The target is a DUF3892 domain-containing protein from Clostridiaceae.

Target sequence: MHRITGVKHDEKGEIVAYRLDNGQVVSKEEGIRLASEGQIEGVRVGTSKKGEKYLRSLPDGKDENNLDNLPEIQ

Starting antibody Fv, with heavy (HC) and light (LC) chains each numbered sequentially: VH: EVQLVQSGAEVKKPGSSVKVSCKASGGNFEKHSFSWVRQAPGQGLEWMGGIIVPEGTANYAQKFQGRVTITADESTSTAYMELSSLRSEDTAVYYCARQGKGSLGIDSWGQGTLVTVSS VL: NFMLTQPHSVSESPGKTVTISCTRSSGSIESNSVYWYQQRPGSAPTTVIYRDNKRPSGVPDRFSGSIDSSSNSASLTISGLKTEDEADYYCQSGDSYKEIAVFGGGTKLTVL

Modelled complex:
């Protein structure tokens, strides 16, 4: 079980990577795969109306698990 | 400030369907989830289901699974609830309700739509 | 899969304090936030407490919410009761993974 501790955006503002609590940085696609297997706390996989997969914070969650509150990865 | 305005009261026969609309104004419709909550005469509030507008995904209370369909139209900022196979027990006021961001709780309520099912 | 149980009715005199309970039947009351709604006769509900103990703008500070883990319950407390507080009150919680809501049965508050 992991927790996401940081996010990385490209110049267009799209998420491209996540940092995990073990320090590992994974691609967006790998983050989605881990979440789909139940390996990431406080999130689930969502599907946008365009069919793109993304990570979504669970409602009524802890602030530390809210993806919008996480620092940007350098 | 969001305002939720629902379609008008309806009288329906048993076995038919009803579709209630809920137009949101003054808010970020595409960033919220919306719930539908009903209240039979003299009874309490009963959650029927909701829609996650950014995703287009609806979730339903077990009691209504298979009879209720909840949808949203971003272009008109309108949520819909359709209830099929109506029975007299479905006579109720139907509320739409906007959930707060990242919340299962409701931050704004529509005025309600009375649906009467009678022969 | 869980229920929220509220007393059917409570009453108290103006100026006094009333507490309305909301007991969760299974799982912990702490697993999800609790919300409270006020419904006056003939009107749509309004939100008076969100996320256990927070008040929306415009809700008087005499309304407060609390959680009691030992009794697996939430409470709405209204101090300095006014006749305008006479209404039905509903608690609500839910399940974050299923993204479903659960309402309590409601409590009629009478101010005598």
């Amino acid at each position: 079980m992991h927790r996401i501790t940081g996010v990385k955006h490209d110049e267009k503002g799209e998420i491209v990577a996540y940092r995990l609590d073990n320090g590992q940085v994974v691609s967006k696609e790998e983050g989605i795969r881990l979440a789909s297997e139940g390996q990431i706390e406080g999130v689930r996989v969502g599907t946008s109306k365009k069919g793109e997969k993304y990570l979504r914070s669970l409602p009524d969650g802890k602030d530390e698990n809210n993806l919008d509150n996480l620092p940007e990865i350098q | 400030e969001v305002q939720l305005v629902q379609s008008g009261a309806e009288v329906k026969k048993p076995g038919s369907s009803v579709k209630v609309s809920c137009k949101a104004s003054g808010g970020n419709f595409e960033k919220h989830s919306f719930s539908w909550v009903r209240q039979a005469p003299g009874q309490g509030l009963e959650w029927m289901g909701g829609i996650i507008v950014p995703e287009g995904t609806a979730n339903y209370a077990q009691k209504f699974q298979g009879r209720v369909t909840i949808t949203a139209d971003e272009s008109t900022s309108t949520a819909y609830m359709e209830l099929s196979s109506l029975r007299s027990e479905d006579t109720a006021v139907y509320y739409c309700a906007r959930q707060g961001k990242g919340s299962l709780g409701i931050d704004s309520w529509g005025q309600g739509t009375l649906v009467t099912v009678s022969s | 899969n869980f229920m929220l149980t509220q007393p059917h009715s409570v009453s108290e005199s103006p100026g006094k304090t009333v507490t309305i309970s909301c007991t969760r039947s299974s799982g912990s009351i702490e697993s999800n936030s609790v919300y409270w709604y006020q419904q006056r006769p003939g009107s749509a509900p309004t939100t008076v407490i969100y996320r256990d103990n927070k008040r929306p703008s415009g809700v008087p500070d005499r309304f407060s919410g609390s959680i009691d883990s030992s009794s697996n319950s939430a409470s709405l407390t209204i101090s300095g009761l006014k006749t305008e507080d006479e209404a039905d009150y509903y608690c609500q919680s839910g399940d974050s993974y299923k993204e479903i809501a659960v309402f309590g049965g409601g409590t009629k508050l009478t101010v005598l």

Nothing here is measured: all structures and all effects on binding are computed predictions.

## LC R51K

If tested, LC R51K should come out level with the parent sequence, meaning the best design so far. LC Arg51, in CDR-L2, only grazes target Asp60 and Gly61, and lysine finds no stable partner. With the positive charge preserved, there is apparently little to lose. Only improvements are carried forward, so arginine stays.

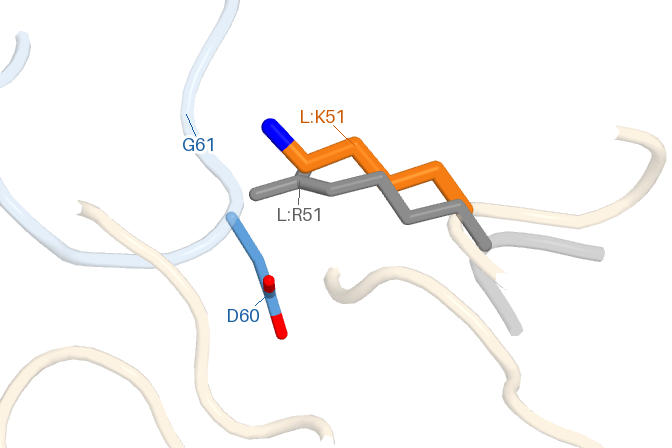
LC R51K is shown with target Asp60 and Gly61, with the old side chain in gray, the new one in orange and target residues in blue. Each close-up shows one of several predicted models, with close polar atoms joined by dashes; only those that persist from model to model count as bonds in the text.

## LC E99M

The LC E99M variant's predicted affinity seems about the same as that of the parent sequence. LC Glu99, in CDR-L3, forms salt bridges with target Arg44 and Arg56 and rests against target Pro59. Methionine lies against target Arg44 and Pro59 but cannot pair with a charge.

Elsewhere, HC Glu55 gains a salt bridge to target Arg56, LC Ser96 meets target Leu58, and HC Leu104 loses its packing against target Asp60. The replacement salt bridge may offset the losses. The substitution is not kept.

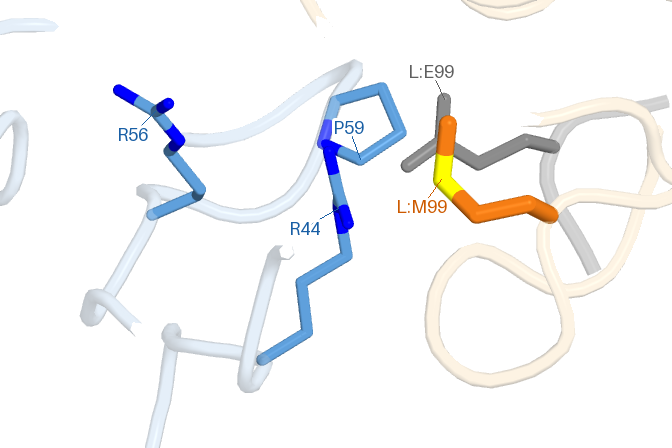
LC E99M is shown with target Arg44, Arg56 and Pro59.

## LC Y35E

When LC Y35E is introduced into the parent sequence, predicted binding is weakened. LC Tyr35, in CDR-L1, both touches target Asp60 and hydrogen-bonds to it. The variant cannot be placed reliably, so its contacts are unknown, but replacing the ring with a negative charge beside an aspartate is plausibly repulsive.

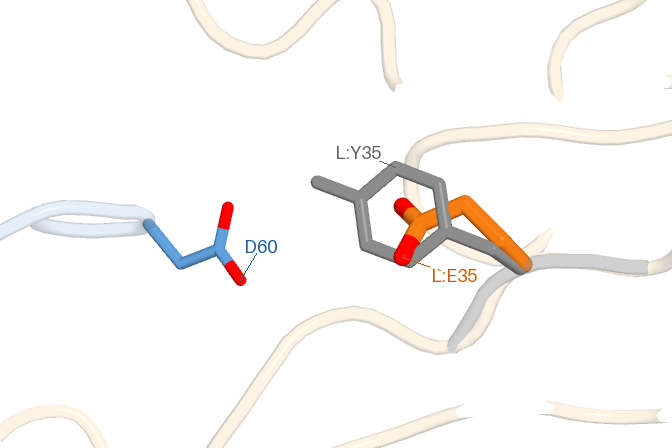
LC Y35E is overlaid on the parent's pose, beside target Asp60.

## HC V53A

The HC V53A variant is expected to bind about as strongly as the parent sequence. HC Val53, in CDR-H2, makes a backbone hydrogen bond to target Lys49, whereas alanine makes one to target Arg56. Both residues act through the main chain, which may be why trimming the side chain matters little. Valine is retained.

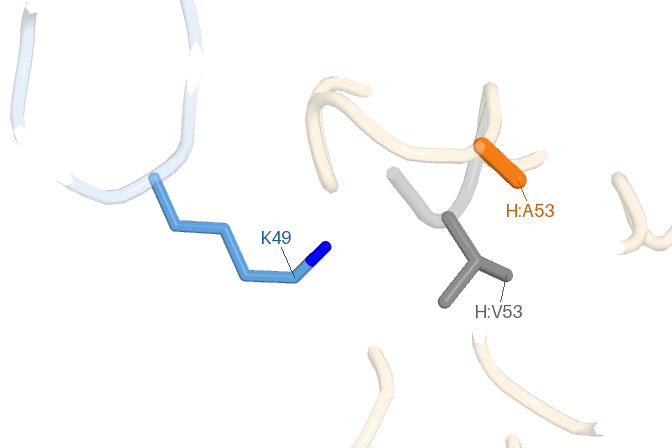
HC V53A is shown with target Lys49.

## HC E55Q

In the predictions, HC E55Q looks like a far worse binder than the parent sequence. HC Glu55, in CDR-H2, forms a salt bridge with target Arg44 and lies along the target's strand residues Gly46 and Thr47. No dependable binding geometry emerges for the variant. Because glutamine has nearly the shape of glutamate but is neutral, the comparison points to the charge as the important feature.

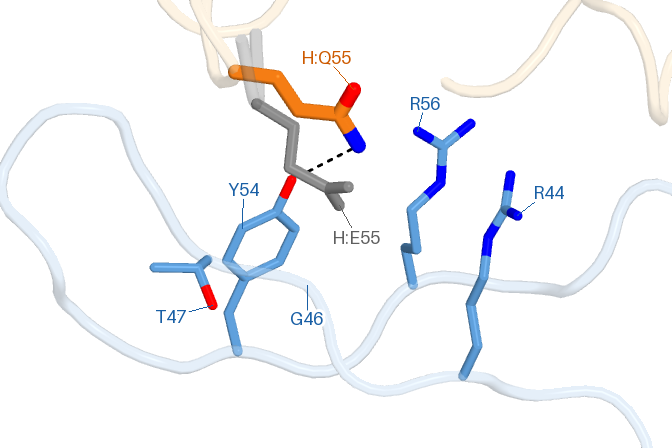
HC E55Q is shown with target Arg44, Gly46, Thr47, Tyr54 and Arg56.

## LC Y97M

In our computational screen, LC Y97M is predicted to leave binding essentially unchanged. LC Tyr97, in CDR-L3, leans on target Leu58, and methionine does the same. A flexible nonpolar side chain appears to cover this leucine as well as an aromatic ring does, and the parent sequence stands.

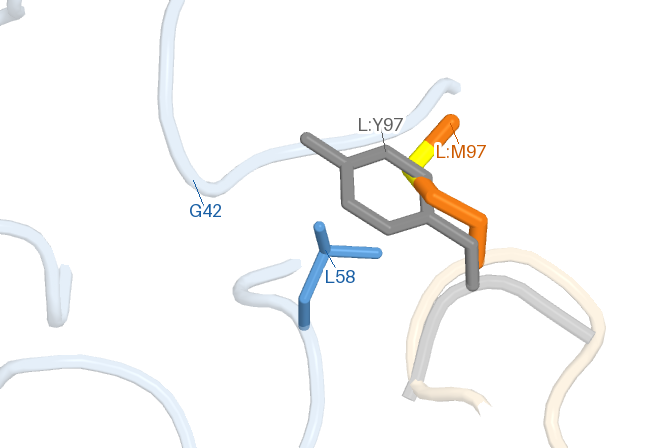
LC Y97M is shown with target Gly42 and Leu58.

## LC S96W

If tested, LC S96W should fall far behind the parent sequence. LC Ser96, in CDR-L3, sits against target Pro59 and hydrogen-bonds to its backbone. How the variant would sit is uncertain, but tryptophan removes the hydroxyl and probably needs more room than this close approach to the target loop allows.

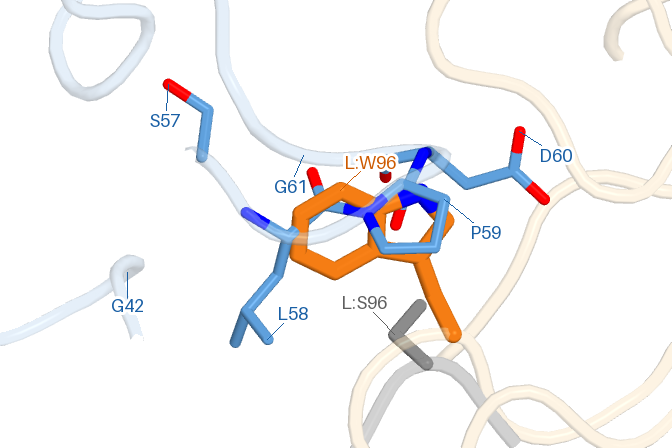
LC S96W is overlaid on the parent's pose, with target Gly42 and Ser57 through Gly61.

## LC Y97H

The computed affinity of the LC Y97H variant appears to match that of the parent sequence. Histidine preserves the tyrosine's contact with target Leu58, as methionine does. Three quite different side chains thus behave alike, suggesting that this contact asks for some bulk but little specific chemistry. Tyrosine stays.

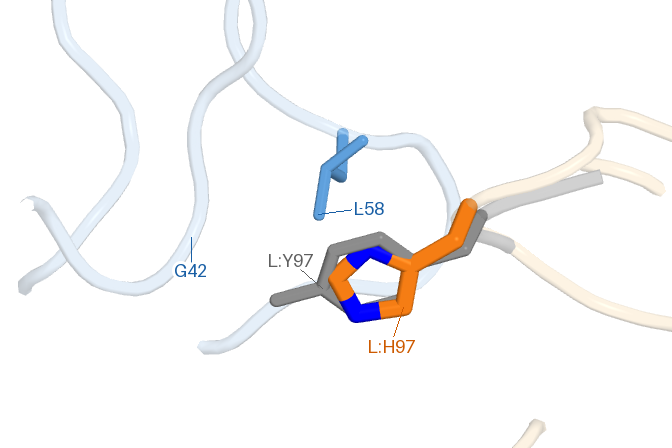
LC Y97H is shown with target Gly42 and Leu58.

## HC G56L

When HC G56L is introduced into the parent sequence, modelled binding improves. HC Gly56, in CDR-H2, hardly reaches target Lys49, whereas leucine settles against it. Lysine has a long hydrocarbon stem beneath its charged tip, and covering that stem is a likely source of the gain. HC G56L becomes part of the parent sequence.

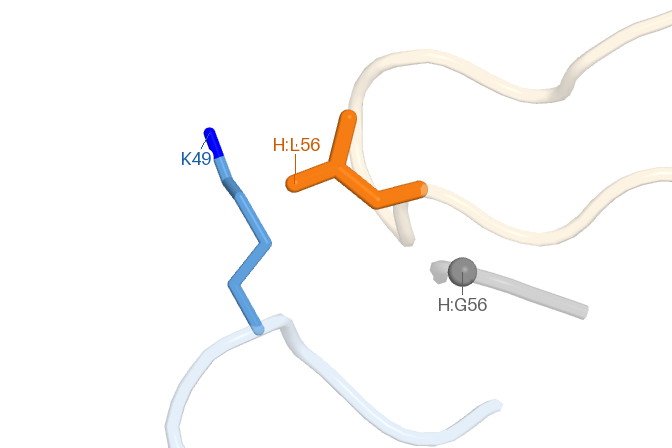
HC G56L is shown with target Lys49.

## HC P54F

The HC P54F variant is predicted to bind more strongly than the parent sequence. HC Pro54, also in CDR-H2, has only a glancing contact with target Lys49. Phenylalanine packs against target Ser48 and Tyr54, and its backbone hydrogen-bonds to that of target Lys49.

Two effects may contribute: the ring adds contact surface, and removing proline frees the main chain and restores an amide hydrogen. The parent sequence now carries HC P54F/G56L.

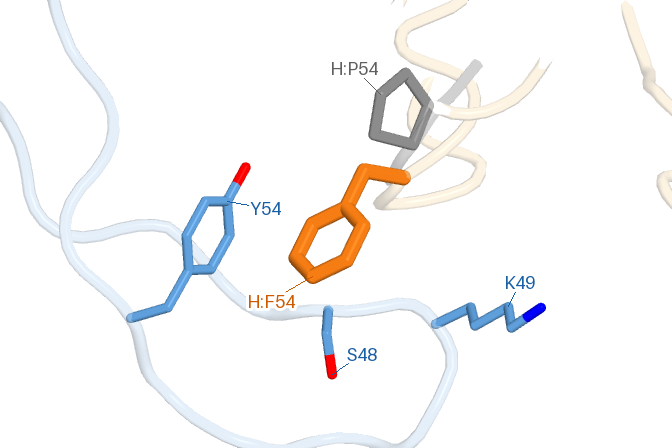
HC P54F is shown with target Ser48, Lys49 and Tyr54.

## HC E55Y

As modelled, the HC E55Y variant looks like a much poorer binder than the parent sequence. In the updated loop, HC Glu55 keeps its salt bridge to target Arg44, touches target Thr47 and Tyr54, and hydrogen-bonds to the latter. The variant has no trustworthy placement. Like glutamine, tyrosine removes the charge, which is the simplest explanation for both results, and its bulk may add to the cost.

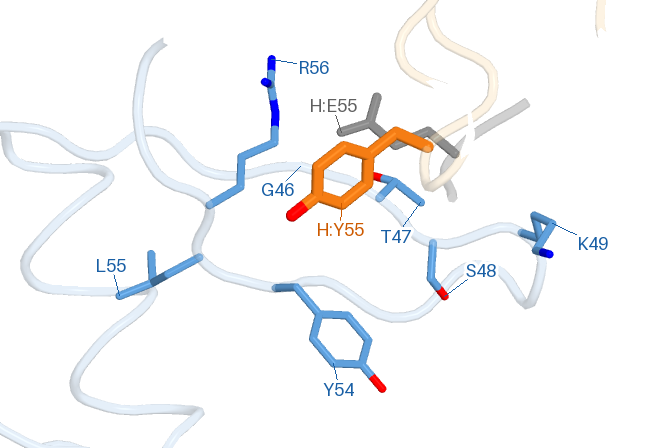
HC E55Y is shown with target Gly46 through Lys49 and Tyr54 through Arg56.

## HC F54L

Our screen predicts that HC F54L weakens binding. Leucine keeps the main-chain hydrogen bond with target Lys49 and the contact with target Tyr54, but lacks phenylalanine's contact with target Ser48. Since the backbone bond survives, the ring itself seems to contribute, beyond any benefit of removing proline.

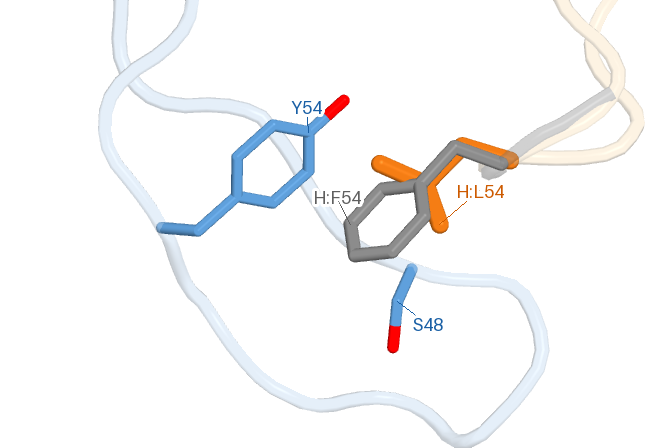
HC F54L is shown with target Ser48 and Tyr54.

## HC E55K

If tested, HC E55K should trail the parent sequence by a wide margin. The variant's contacts cannot be assigned with confidence, but it puts a positive charge where glutamate pairs with target Arg44 and hydrogen-bonds to target Tyr54. Amide, aromatic and basic replacements all bring large predicted losses, consistent with a need for the carboxylate.

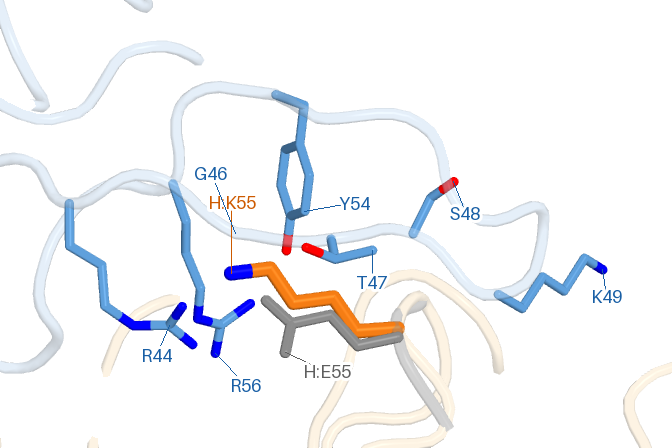
HC E55K is overlaid on the parent's pose, with target residues including Arg44, Thr47, Tyr54 and Arg56.

## HC I52N

The HC I52N variant's predicted affinity is far lower than that of the parent sequence. HC Ile52, in CDR-H2, presses against target Arg56, which asparagine only brushes. A polar residue might seem a natural neighbour for arginine, but arginine also offers a hydrocarbon stem and a flat face for packing. Isoleucine probably provides a snug fit that asparagine cannot reproduce.

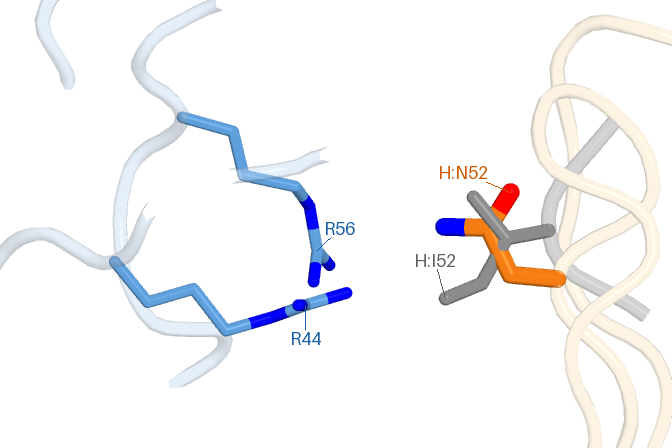
HC I52N is shown with target Arg44 and Arg56.

## HC L104N

When HC L104N is introduced into the parent sequence, computed binding is left essentially unchanged. HC Leu104, in CDR-H3, contacts target Pro59 and Asp60 and makes a backbone hydrogen bond to the aspartate. Asparagine gives up the aspartate contacts, but stays against the proline and hydrogen-bonds to its backbone.

Meanwhile, target Arg56 loses its salt bridge with LC Glu99 and gains a hydrogen bond from HC Ser33. These exchanges appear to cancel, and leucine is retained.

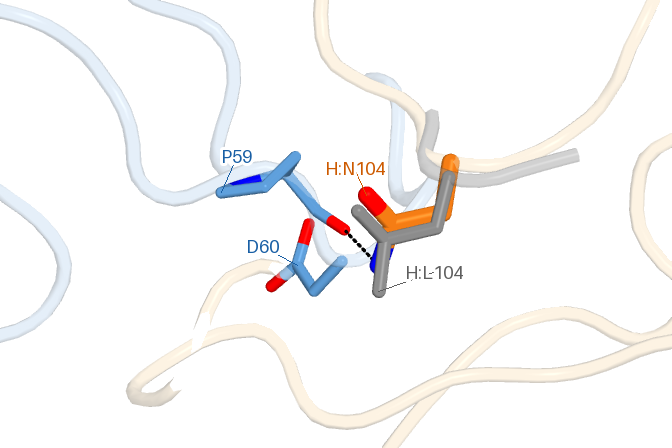
HC L104N is shown with target Pro59 and Asp60.

## LC E99M with HC P54F/G56L

Made in the current parent sequence, the LC E99M variant is expected to bind less strongly. Methionine again touches target Arg44 and Pro59 while forfeiting the salt bridges to target Arg44 and Arg56. This time HC Glu55 gains no replacement bridge, which may explain why a previously neutral substitution now has a cost. A result in one background need not transfer to another.

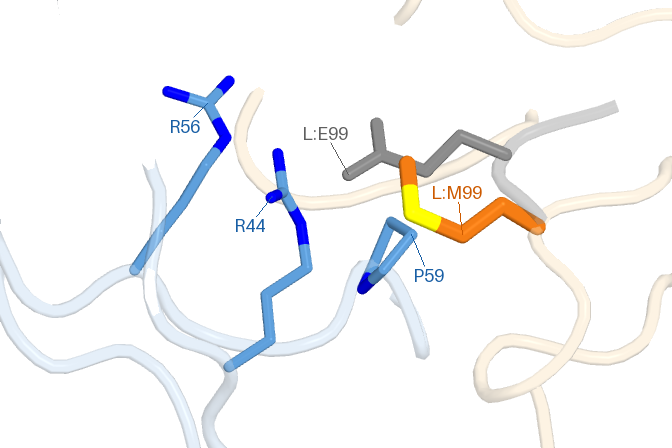
LC E99M is shown with target Arg44, Arg56 and Pro59.

## HC F54W

By prediction, HC F54W looks like a far weaker binder than the parent sequence. Tryptophan hydrogen-bonds to target Tyr54, but loses phenylalanine's packing against target Ser48 and Tyr54 and the backbone bond with target Lys49. HC Ile52 also loses its packing against target Arg56.

A new salt bridge from HC Glu30 to target Lys49 does not make up the difference, nor do contacts of HC Glu55 with target Gly46 and LC Glu99 with target Arg44. The larger ring probably disturbs the fit of the loop.

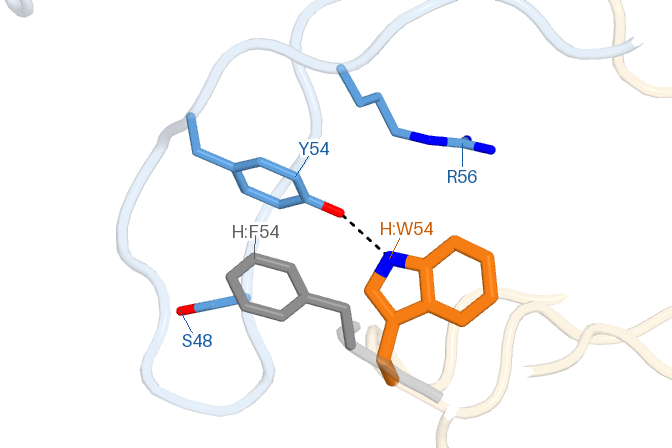
HC F54W is shown with target Ser48, Tyr54 and Arg56.

## HC S33D

In our computational screen, HC S33D is predicted to strengthen binding. HC Ser33, in CDR-H1, makes only marginal contact with target Arg56, while aspartate forms a salt bridge with it. HC Glu30 also gains a salt bridge to target Lys49. A short acidic side chain seems well matched to this basic patch, and the substitution is kept.

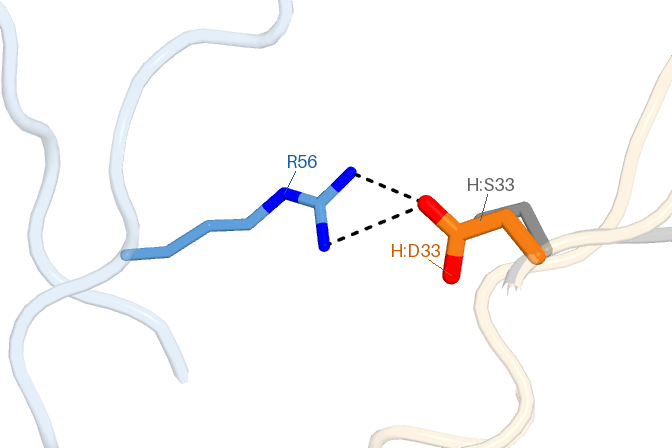
HC S33D is shown with target Arg56.

## The resulting design

The best design overall carries HC S33D/P54F/G56L with an unchanged LC. It is predicted to bind far better than the starting Fv, and its interface is modelled with confidence.

Final sequence: VH: EVQLVQSGAEVKKPGSSVKVSCKASGGNFEKHDFSWVRQAPGQGLEWMGGIIVFELTANYAQKFQGRVTITADESTSTAYMELSSLRSEDTAVYYCARQGKGSLGIDSWGQGTLVTVSS VL: NFMLTQPHSVSESPGKTVTISCTRSSGSIESNSVYWYQQRPGSAPTTVIYRDNKRPSGVPDRFSGSIDSSSNSASLTISGLKTEDEADYYCQSGDSYKEIAVFGGGTKLTVL

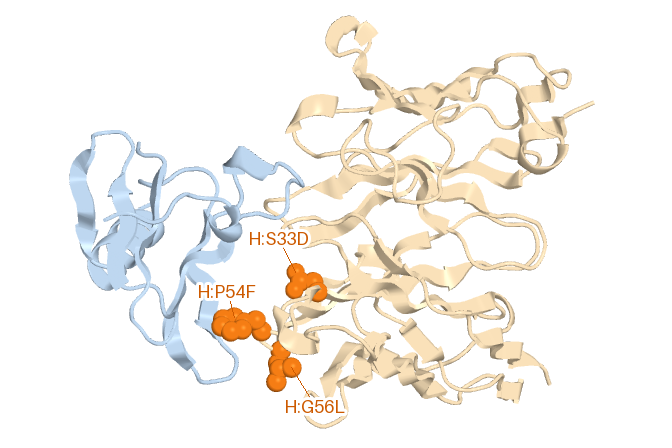
The whole final complex is shown with the target in pale blue, the binder in pale orange and the HC S33D/P54F/G56L side chains as orange spheres.

## What this target wants from a binder

The predictions favor acidic side chains facing the target's basic residues. HC Glu55 pairs with target Arg44, HC Asp33 with target Arg56, and LC Glu99 with both. HC Glu30 and the framework residue HC Glu74 pair with target Lys49, although neither is varied here.

They also favor well-sized nonpolar side chains among those charges: HC Ile52 against target Arg56, HC Leu56 against target Lys49, and HC Phe54 against target Ser48 and Tyr54. At HC position 54, leucine appears too small and tryptophan too large.

Along the target loop from Leu58 to Lys62, the predictions favor keeping the small LC Ser96, while LC Tyr97 and HC Leu104 tolerate the replacements tried. The final model also pairs LC Asp52 with target Lys62 and LC Arg51 with target Asp63, but no variant establishes what those bridges contribute.

The changes to avoid, according to the predictions, are removing the charge at HC Glu55 or, in the improved background, LC Glu99; making HC Ile52 polar; putting tryptophan at HC position 54 or LC position 96; and placing an acid at LC position 35, near target Asp60.